# Mutations in a minibinder against a Bacteroidota Fe-S-cluster oxidoreductase

The target is an Fe-S-cluster oxidoreductase from Bacteroidota.

Target sequence: MDKDLENLRELAQEKLQENKKYFQKLKKRTPKRLDLVVREIHEEEFERTDCLNCGNCCKTTSPMFTYKDIERIAKHLKMKVADFVAQYLRIDEDDFHVLQTSPCPFLDLNDNSCFIYDVRPKACAEYPHTNRKKFIQLANLTIKNTEVCPATYRILEELKKRLPQS

Starting binder sequence: SREEQRRRLRDLVEEIRRVLAEMEREAGPAPFARYDARFQRRLAENGGDDDPSDEAFEEFIRRLKDLRDLMITKMLIRHA

Folding the sequences together gives this model.
């Protein structure tokens, strides 16, 4: 396992109870400006961070593929939809389409780039979901993502500084 | 009040139905059917009590909100 990823998981585990308590308090009294503050932090973070240069989520996880993703990607690859699904996807325990293999077959391991970046799944394009409305509904997801995504870890740390909960 | 409780439940049910509709559109009828069945079961578990205590009502609402958030998470989560 990558040493940087192991270090991130340790940091995330050290913060797990703190983050759970933070979101519990935030759910009880959700500031109206929460989504705005998270978006500002997200934008600041990604001015200096490019997910193409990280690769952690592509190395260890899979997005869900929507029907529109499958159609768009198959067209880009000049494949029939059925062939794309048979070659690259499987059905998970919740009946969603996910990748058959890990690391992602579209990840270039030499430079962490994505061979299909321009047409990548919606879930990859929007990851880590820290720039959307109703952020409070994503508390458990966000905590989970701090174990894989350094940007998510830093975004949540900064959020706790800007909107502290005693 | 009972009127506020009914409004809160109606608004939450409508929100859950919108999430289910999105799941069906994006991911298909199978995940929709799975999560719609879970939703209907949660509704039925408390549907036999016409006069719940405030505590029972809040627990029912909390379980529905947890299901909503789970469904949203499942559409966004990265599978290990």
């Amino acid at each position: 396992m990558d040493k940087d990823l192991e270090n991130l998981r340790e940091l995330a585990q050290e913060k797990l109870q703190e983050n759970k308590k933070y979101f519990q308090k935030l759910k009880k009294r959700t500031p109206k400006r929460l989504d705005l503050v998270v978006r500002e932090i997200h934008e600041e973070e990604f001015e200096r961070t490019d997910c193409l240069n990280c690769g952690n989520c592509c190395k260890t996880t899979s997005p869900m593929f929507t029907y529109k993703d499958i159609e768009r990607i198959a067209k880009h690859l000049k494949m029939k939809v059925a062939d794309f699904v048979a070659q690259y996807l499987r059905i998970d325990e919740d009946d969603f389409h996910v990748l058959q293999t890990s690391p992602c077959p579209f990840l270039d391991l030499n430079d962490n780039s994505c061979f299909i970046y321009d047409v990548r799944p919606k879930a990859c394009a929007e990851y880590p979901h820290t720039n959307r409305k109703k952020f409070i509904q994503l508390a458990n997801l966000t905590i989970k993502n701090t174990e894989v995504c350094p940007a998510t870890y830093r975004i949540l740390e900064e959020l706790k500084k800007r909107l502290p909960q005693s | 009040s009972r009127e506020e409780q009914r409004r809160r439940l109606r608004d939450l049910v409508e929100e859950i139905r919108r999430v289910l509709a999105e799941m069906e559109r994006e991911a298909g009828p199978a995940p929709f059917a799975r999560y719609d069945a879970r939703f209907q079961r949660r509704l039925a578990e408390n549907g036999g009590d016409d006069d719940p205590s405030d505590e029972a009502f809040e627990e029912f609402i909390r379980r529905l909100k947890d299901l909503r958030d789970l469904m949203i998470t499942k559409m966004l989560i990265r599978h290990a």

All structures and effects on binding described here are computed predictions, not measurements.

## 1. A27->L and R34->Q

Binder A27 rests against target F96, and binder R34 contacts target D94 and forms a salt bridge with D95. The mutant comes out behind the starting design in the prediction. L27 adds target M64 and T66, while Q34 trades the salt bridge for hydrogen bonds. Binder M23 and M75 lose target F96, so crowding by leucine may matter alongside the lost charge.

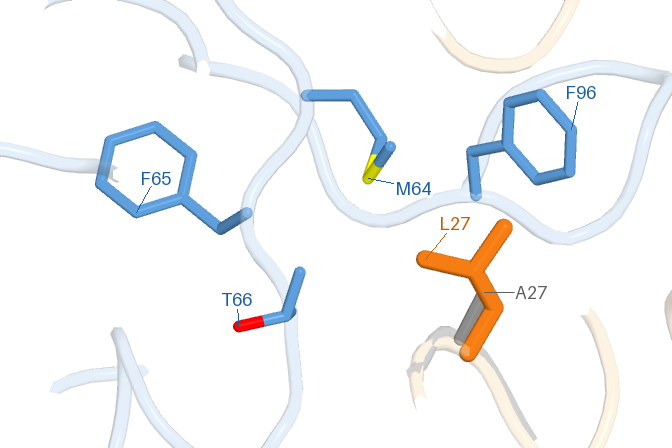
A27->L with target M64, F65, T66 and F96; the old side chain is gray, the new one orange and the target residues blue. Each close-up shows one of several predicted models, with close polar atoms joined by dashes; only those that persist from model to model count as bonds in the text.

## 2. P31->K

Binder P31, in helix 2, lies against target D95 and F96. Lysine brings a predicted loss. It keeps those neighbors and hydrogen-bonds to the target D94 backbone, but binder M23, A30 and R34 lose contacts with this patch. The rigid proline may help position them.

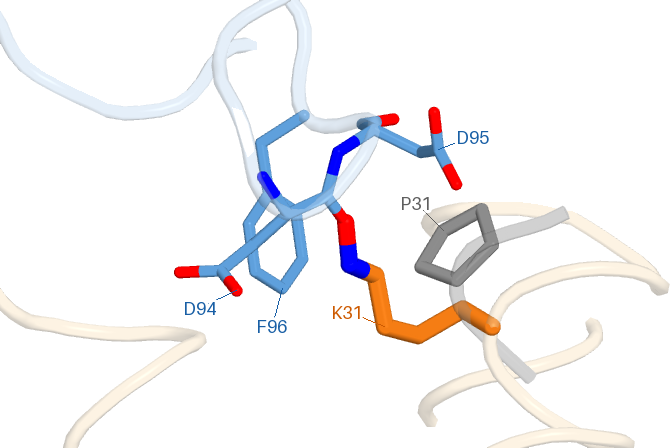
P31->K with target D94, D95 and F96.

## 3. E26->P and A80->L

Binder E26 contacts target T66, makes a backbone hydrogen bond with Y67 and pairs with K122; the binder's terminal A80 grazes target T60 and T61. The predicted loss is large. P26 only brushes target Y67, and L80 adds nothing. Proline, which lacks an amide hydrogen, probably distorts the end of helix 1, although its effect is not isolated.

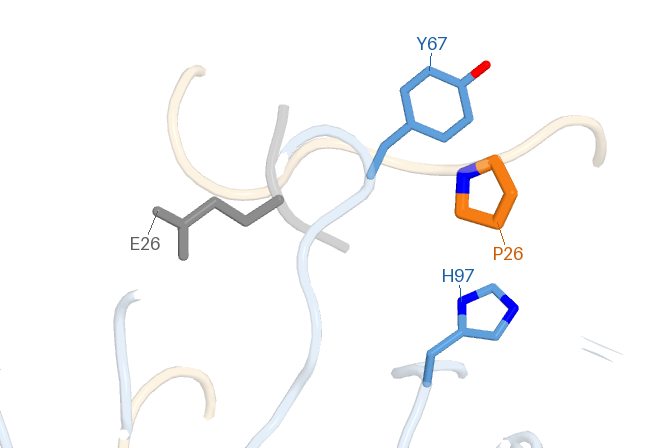
E26->P with target Y67 and H97, the old binder overlaid on the new pose.

## 4. R68->E

In helix 3, binder R68 lies against target Q137. The charge reversal comes out behind in the prediction. E68 scarcely reaches that glutamine, suggesting that arginine's length is useful, though charge may also contribute.

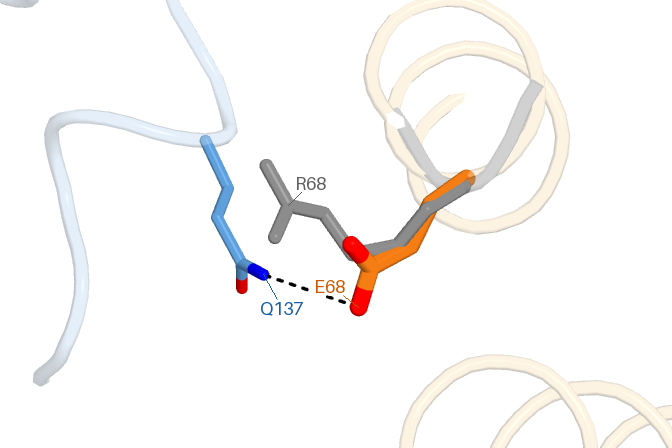
R68->E with target Q137.

## 5. E26->Y and P31->W

Binder E26 engages target T66, Y67 and K122, and binder P31 meets target D95 and F96. Together the mutations give a predicted loss. Both new rings reach target F96, but position 26 gives up its backbone bond and salt bridge, and binder A30, R34 and Y35 lose contacts with target D94 or D95. The added bulk may displace helix 2.

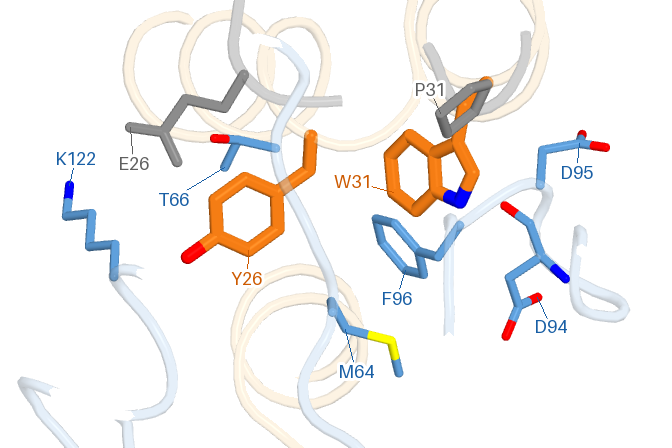
E26->Y and P31->W with target M64, T66, D94, D95, F96 and K122.

## 6. G28->L

Binder G28, in the loop after helix 1, only skims target Y67. The mutant comes out far behind in the prediction. L28 finds no lasting partner, and binder E26 loses target T66, Y67 and K122. Glycine probably permits a turn that holds E26 in place.

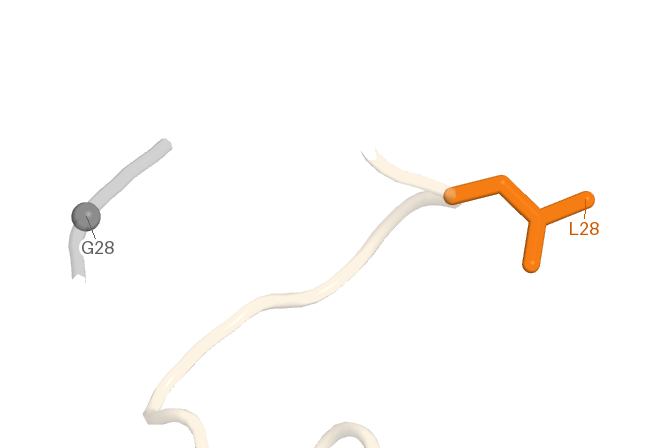
G28->L, the old binder overlaid on the new pose, with no target residue near enough to draw.

## 7. T73->Q

Binder T73, in helix 3, contacts target L141. Glutamine yields a predicted gain, and this mutant replaces the starting design as the running best. Q73 touches target L138 and L141 and hydrogen-bonds to the backbone of N140 and L141. The benefit could come from these contacts or simply from removing a β-branched residue, which helices accommodate poorly.

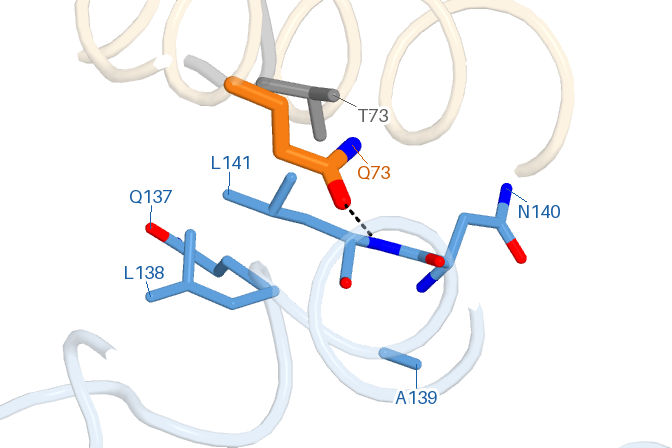
T73->Q with target Q137, L138, A139, N140 and L141.

## 8. Y35->F and A80->N

In the running best, binder Y35 touches target D94 and F96 and hydrogen-bonds to D94, while binder A80 makes a backbone bond with target T60. The pair comes out ahead in the prediction, and both mutations are carried forward. F35 keeps the packing without the hydroxyl bond. N80 retains the backbone bond, settles against target T60 and T61 and hydrogen-bonds to S102. A better-anchored terminus is a plausible cause, but neither mutation is tested alone.

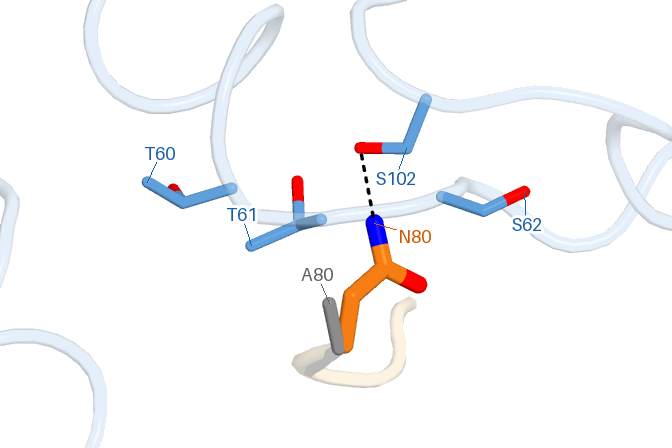
A80->N with target T60, T61, S62 and S102.

## 9. Q73->S

Binder Q73 now contacts only target L141. Serine leaves the prediction about level, and the running best keeps glutamine. S73 hardly reaches target L141, which binder L76 picks up. The earlier gain may therefore owe more to removing threonine than to glutamine's contacts.

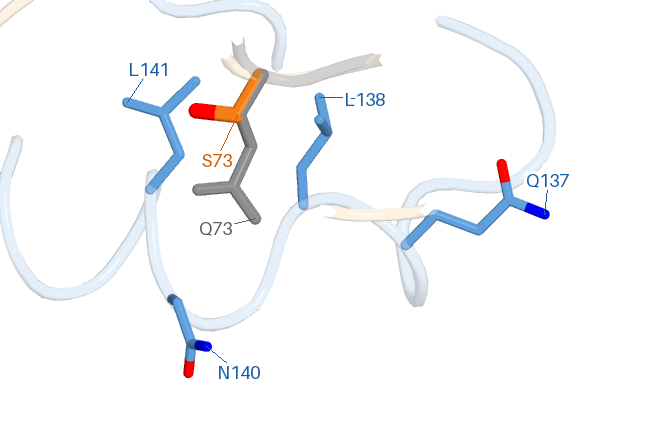
Q73->S with target Q137, L138, N140 and L141.

## 10. A30->H

Binder A30, early in helix 2, sits against target D95. The result is a predicted loss. H30 keeps that contact, but binder A27, R38 and I72 lose target M64, D94 and Q137, respectively. The larger ring may alter how the helices seat.

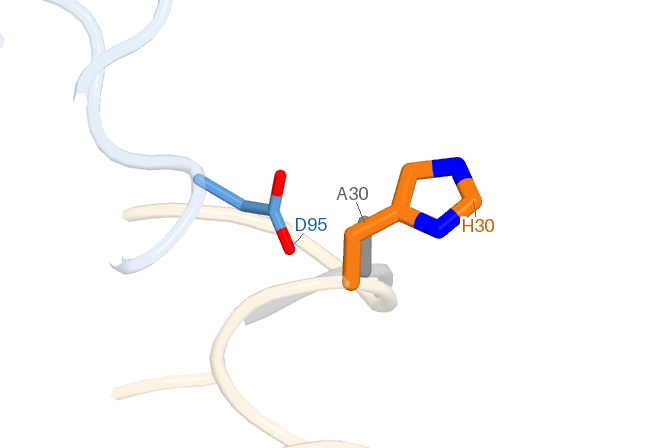
A30->H with target D95.

## 11. P31->Y and M75->A

Binder P31 touches target D95 and F96, and binder M75 spans target M64 and F96. The prediction puts this mutant far behind the running best. Y31 retains only F96, A75 falls almost out of reach, and binder F35 loses its packing. Thinner cover over the target's hydrophobic patch is a likely cause, to which either mutation could contribute.

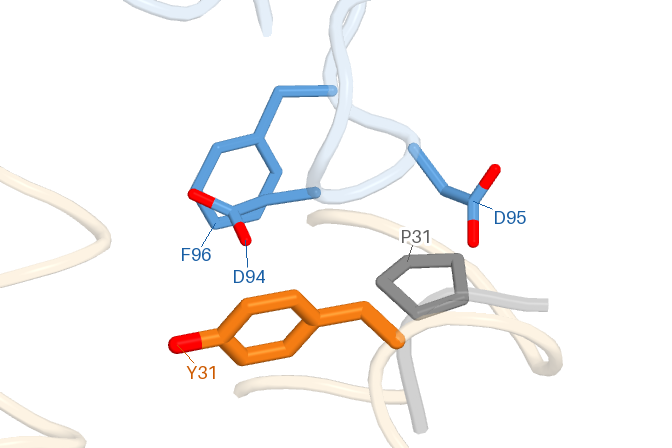
P31->Y with target D94, D95 and F96.

## 12. R68->S and L76->I

Binder R68 meets target Q137; binder L76 contacts target H129 and L138 and makes a backbone bond with M64. A large predicted loss follows. S68 has no stable contact, and I76 keeps the side-chain partners but loses the backbone bond. Binder E15 also loses its hydrogen bond to target Q137. Shortening at 68 and β-branching at 76 may both be costly.

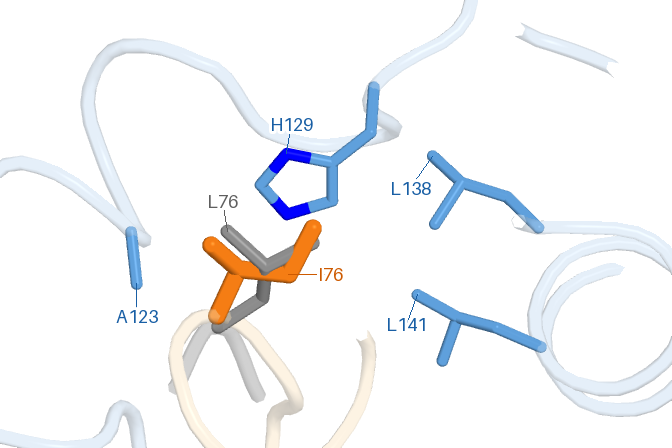
L76->I with target A123, H129, L138 and L141.

## 13. E26->D

Binder E26 contacts target T66, bonds to the Y67 backbone and forms a salt bridge with K122. The prediction is essentially unchanged, and glutamate stays. D26 preserves the T66 and Y67 contacts without the salt bridge, suggesting that backbone placement matters more here than the ion pair.

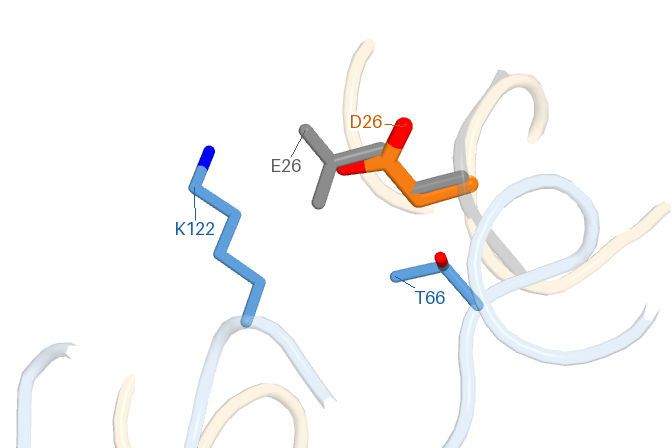
E26->D with target T66 and K122.

## 14. P29->I and R38->H

In helix 2, binder P29 grazes target Y67, and binder R38 forms a salt bridge with target D94. This mutant comes out behind in the prediction. Neither new residue holds a target contact, and binder K74 and L76 lose their bonds to target E93 and M64, respectively. Histidine, shorter and mostly neutral, probably suits the acidic loop less well, though losing proline may also matter.

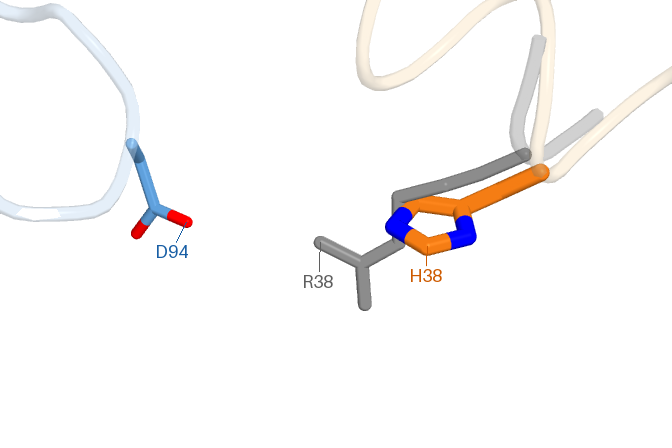
R38->H with target D94.

## 15. E15->L and I77->A

Binder E15, in helix 1, pairs with target K134 and hydrogen-bonds to Q137. In the binder's strand, I77 nestles among target T61, P63, Y127 and L141. The mutations produce a predicted loss. L15 disengages, and A77 only brushes target S62, M64 and L141. The missing polar anchor, the reduced hydrophobic packing or both could be responsible.

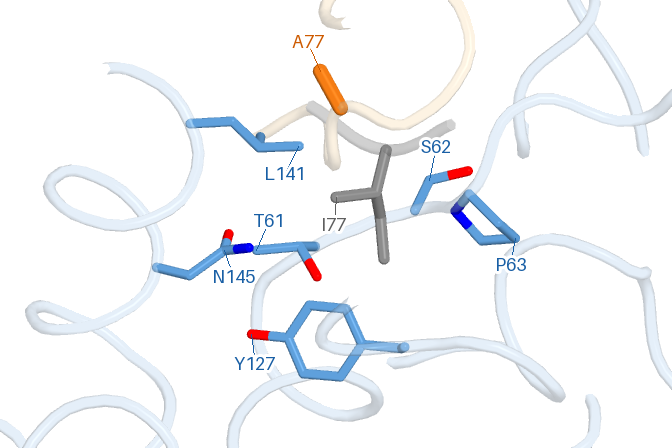
I77->A with target T61, S62, P63, Y127, L141 and N145.

## 16. G28->D and M75->Y

Binder G28 lightly touches target Y67, while binder M75 rests on target M64 and F96. The predicted loss is large, and the pose shifts. D28 hydrogen-bonds to target H97 and Y75 keeps target M64, but binder positions 23, 27 and 75 all lose target F96. A less accommodating turn or a rigid ring in place of flexible methionine could cause the shift.

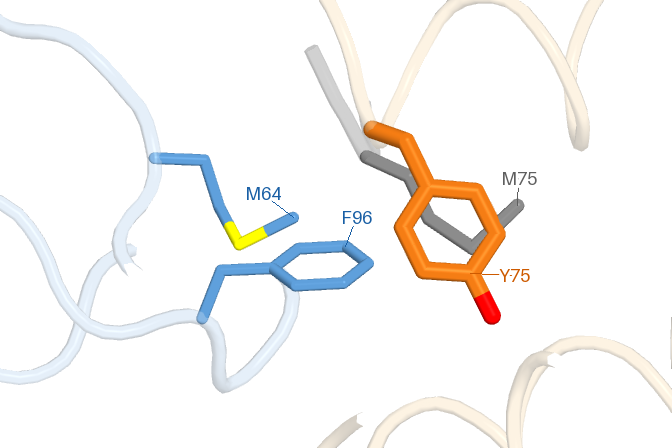
M75->Y with target M64 and F96.

## 17. L76->A

Binder L76, at the end of helix 3, contacts target H129 and L138 and bonds to the M64 backbone. Alanine comes out behind in the prediction. It keeps the backbone bond and H129 but loses L138, while binder I77 and R78 lose packing against target P63 and S62. Leucine's bulk appears to help seat the adjoining strand.

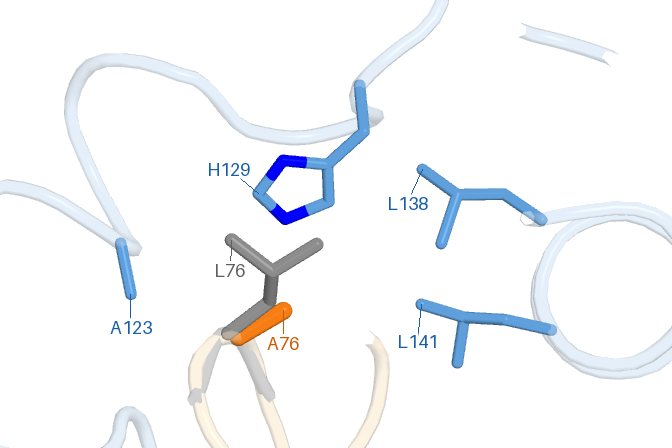
L76->A with target A123, H129, L138 and L141.

## Final design and what the target favors

The overall best is mutant 8, which carries Y35->F, T73->Q and A80->N. It comes out far ahead of the starting design in the prediction, with a confidently modelled interface.

Final binder sequence: SREEQRRRLRDLVEEIRRVLAEMEREAGPAPFARFDARFQRRLAENGGDDDPSDEAFEEFIRRLKDLRDLMIQKMLIRHN

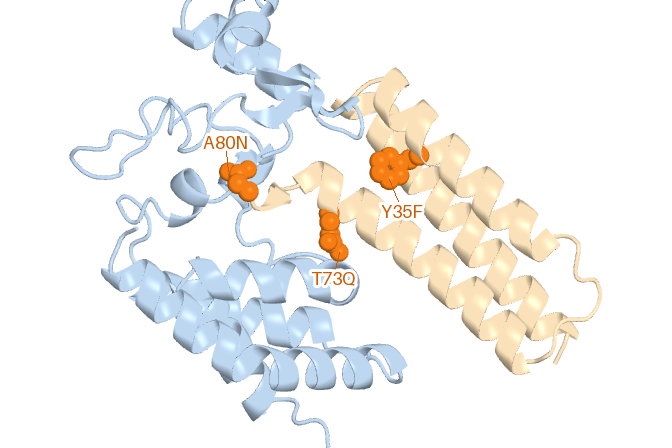
The final complex, with the target pale blue, the binder pale orange and the side chains from Y35->F, T73->Q and A80->N as orange spheres.

The predictions favor nonpolar cover for target M64 and F96, supplied by binder M23, A27, P31, F35 and M75. They also favor leucine at binder position 76, against target H129 and L138, and probably a bulky aliphatic residue at 77. Backbone bonds from binder L76, R78 and N80 to target M64, S62 and T60 align the terminus, where a polar side chain at 80 can reach target S102.

Around this core, the favored design sets basic R34, R38 and K74 against the target's acidic E93–D95 loop, acidic E15 against target K134, and long R68 against target Q137. Binder position 26 accepts glutamate or aspartate, and position 73 glutamine or serine.

The predictions disfavor replacing binder G28 or P31, enlarging A30, reversing the charge of R68 and shortening L76. Proline or tyrosine at 26, leucine at 27, alanine or tyrosine at 75 and isoleucine at 76 also look unfavorable, although each is seen only alongside another mutation. Across these mutants, a new contact seldom brings a predicted gain when neighboring residues lose theirs.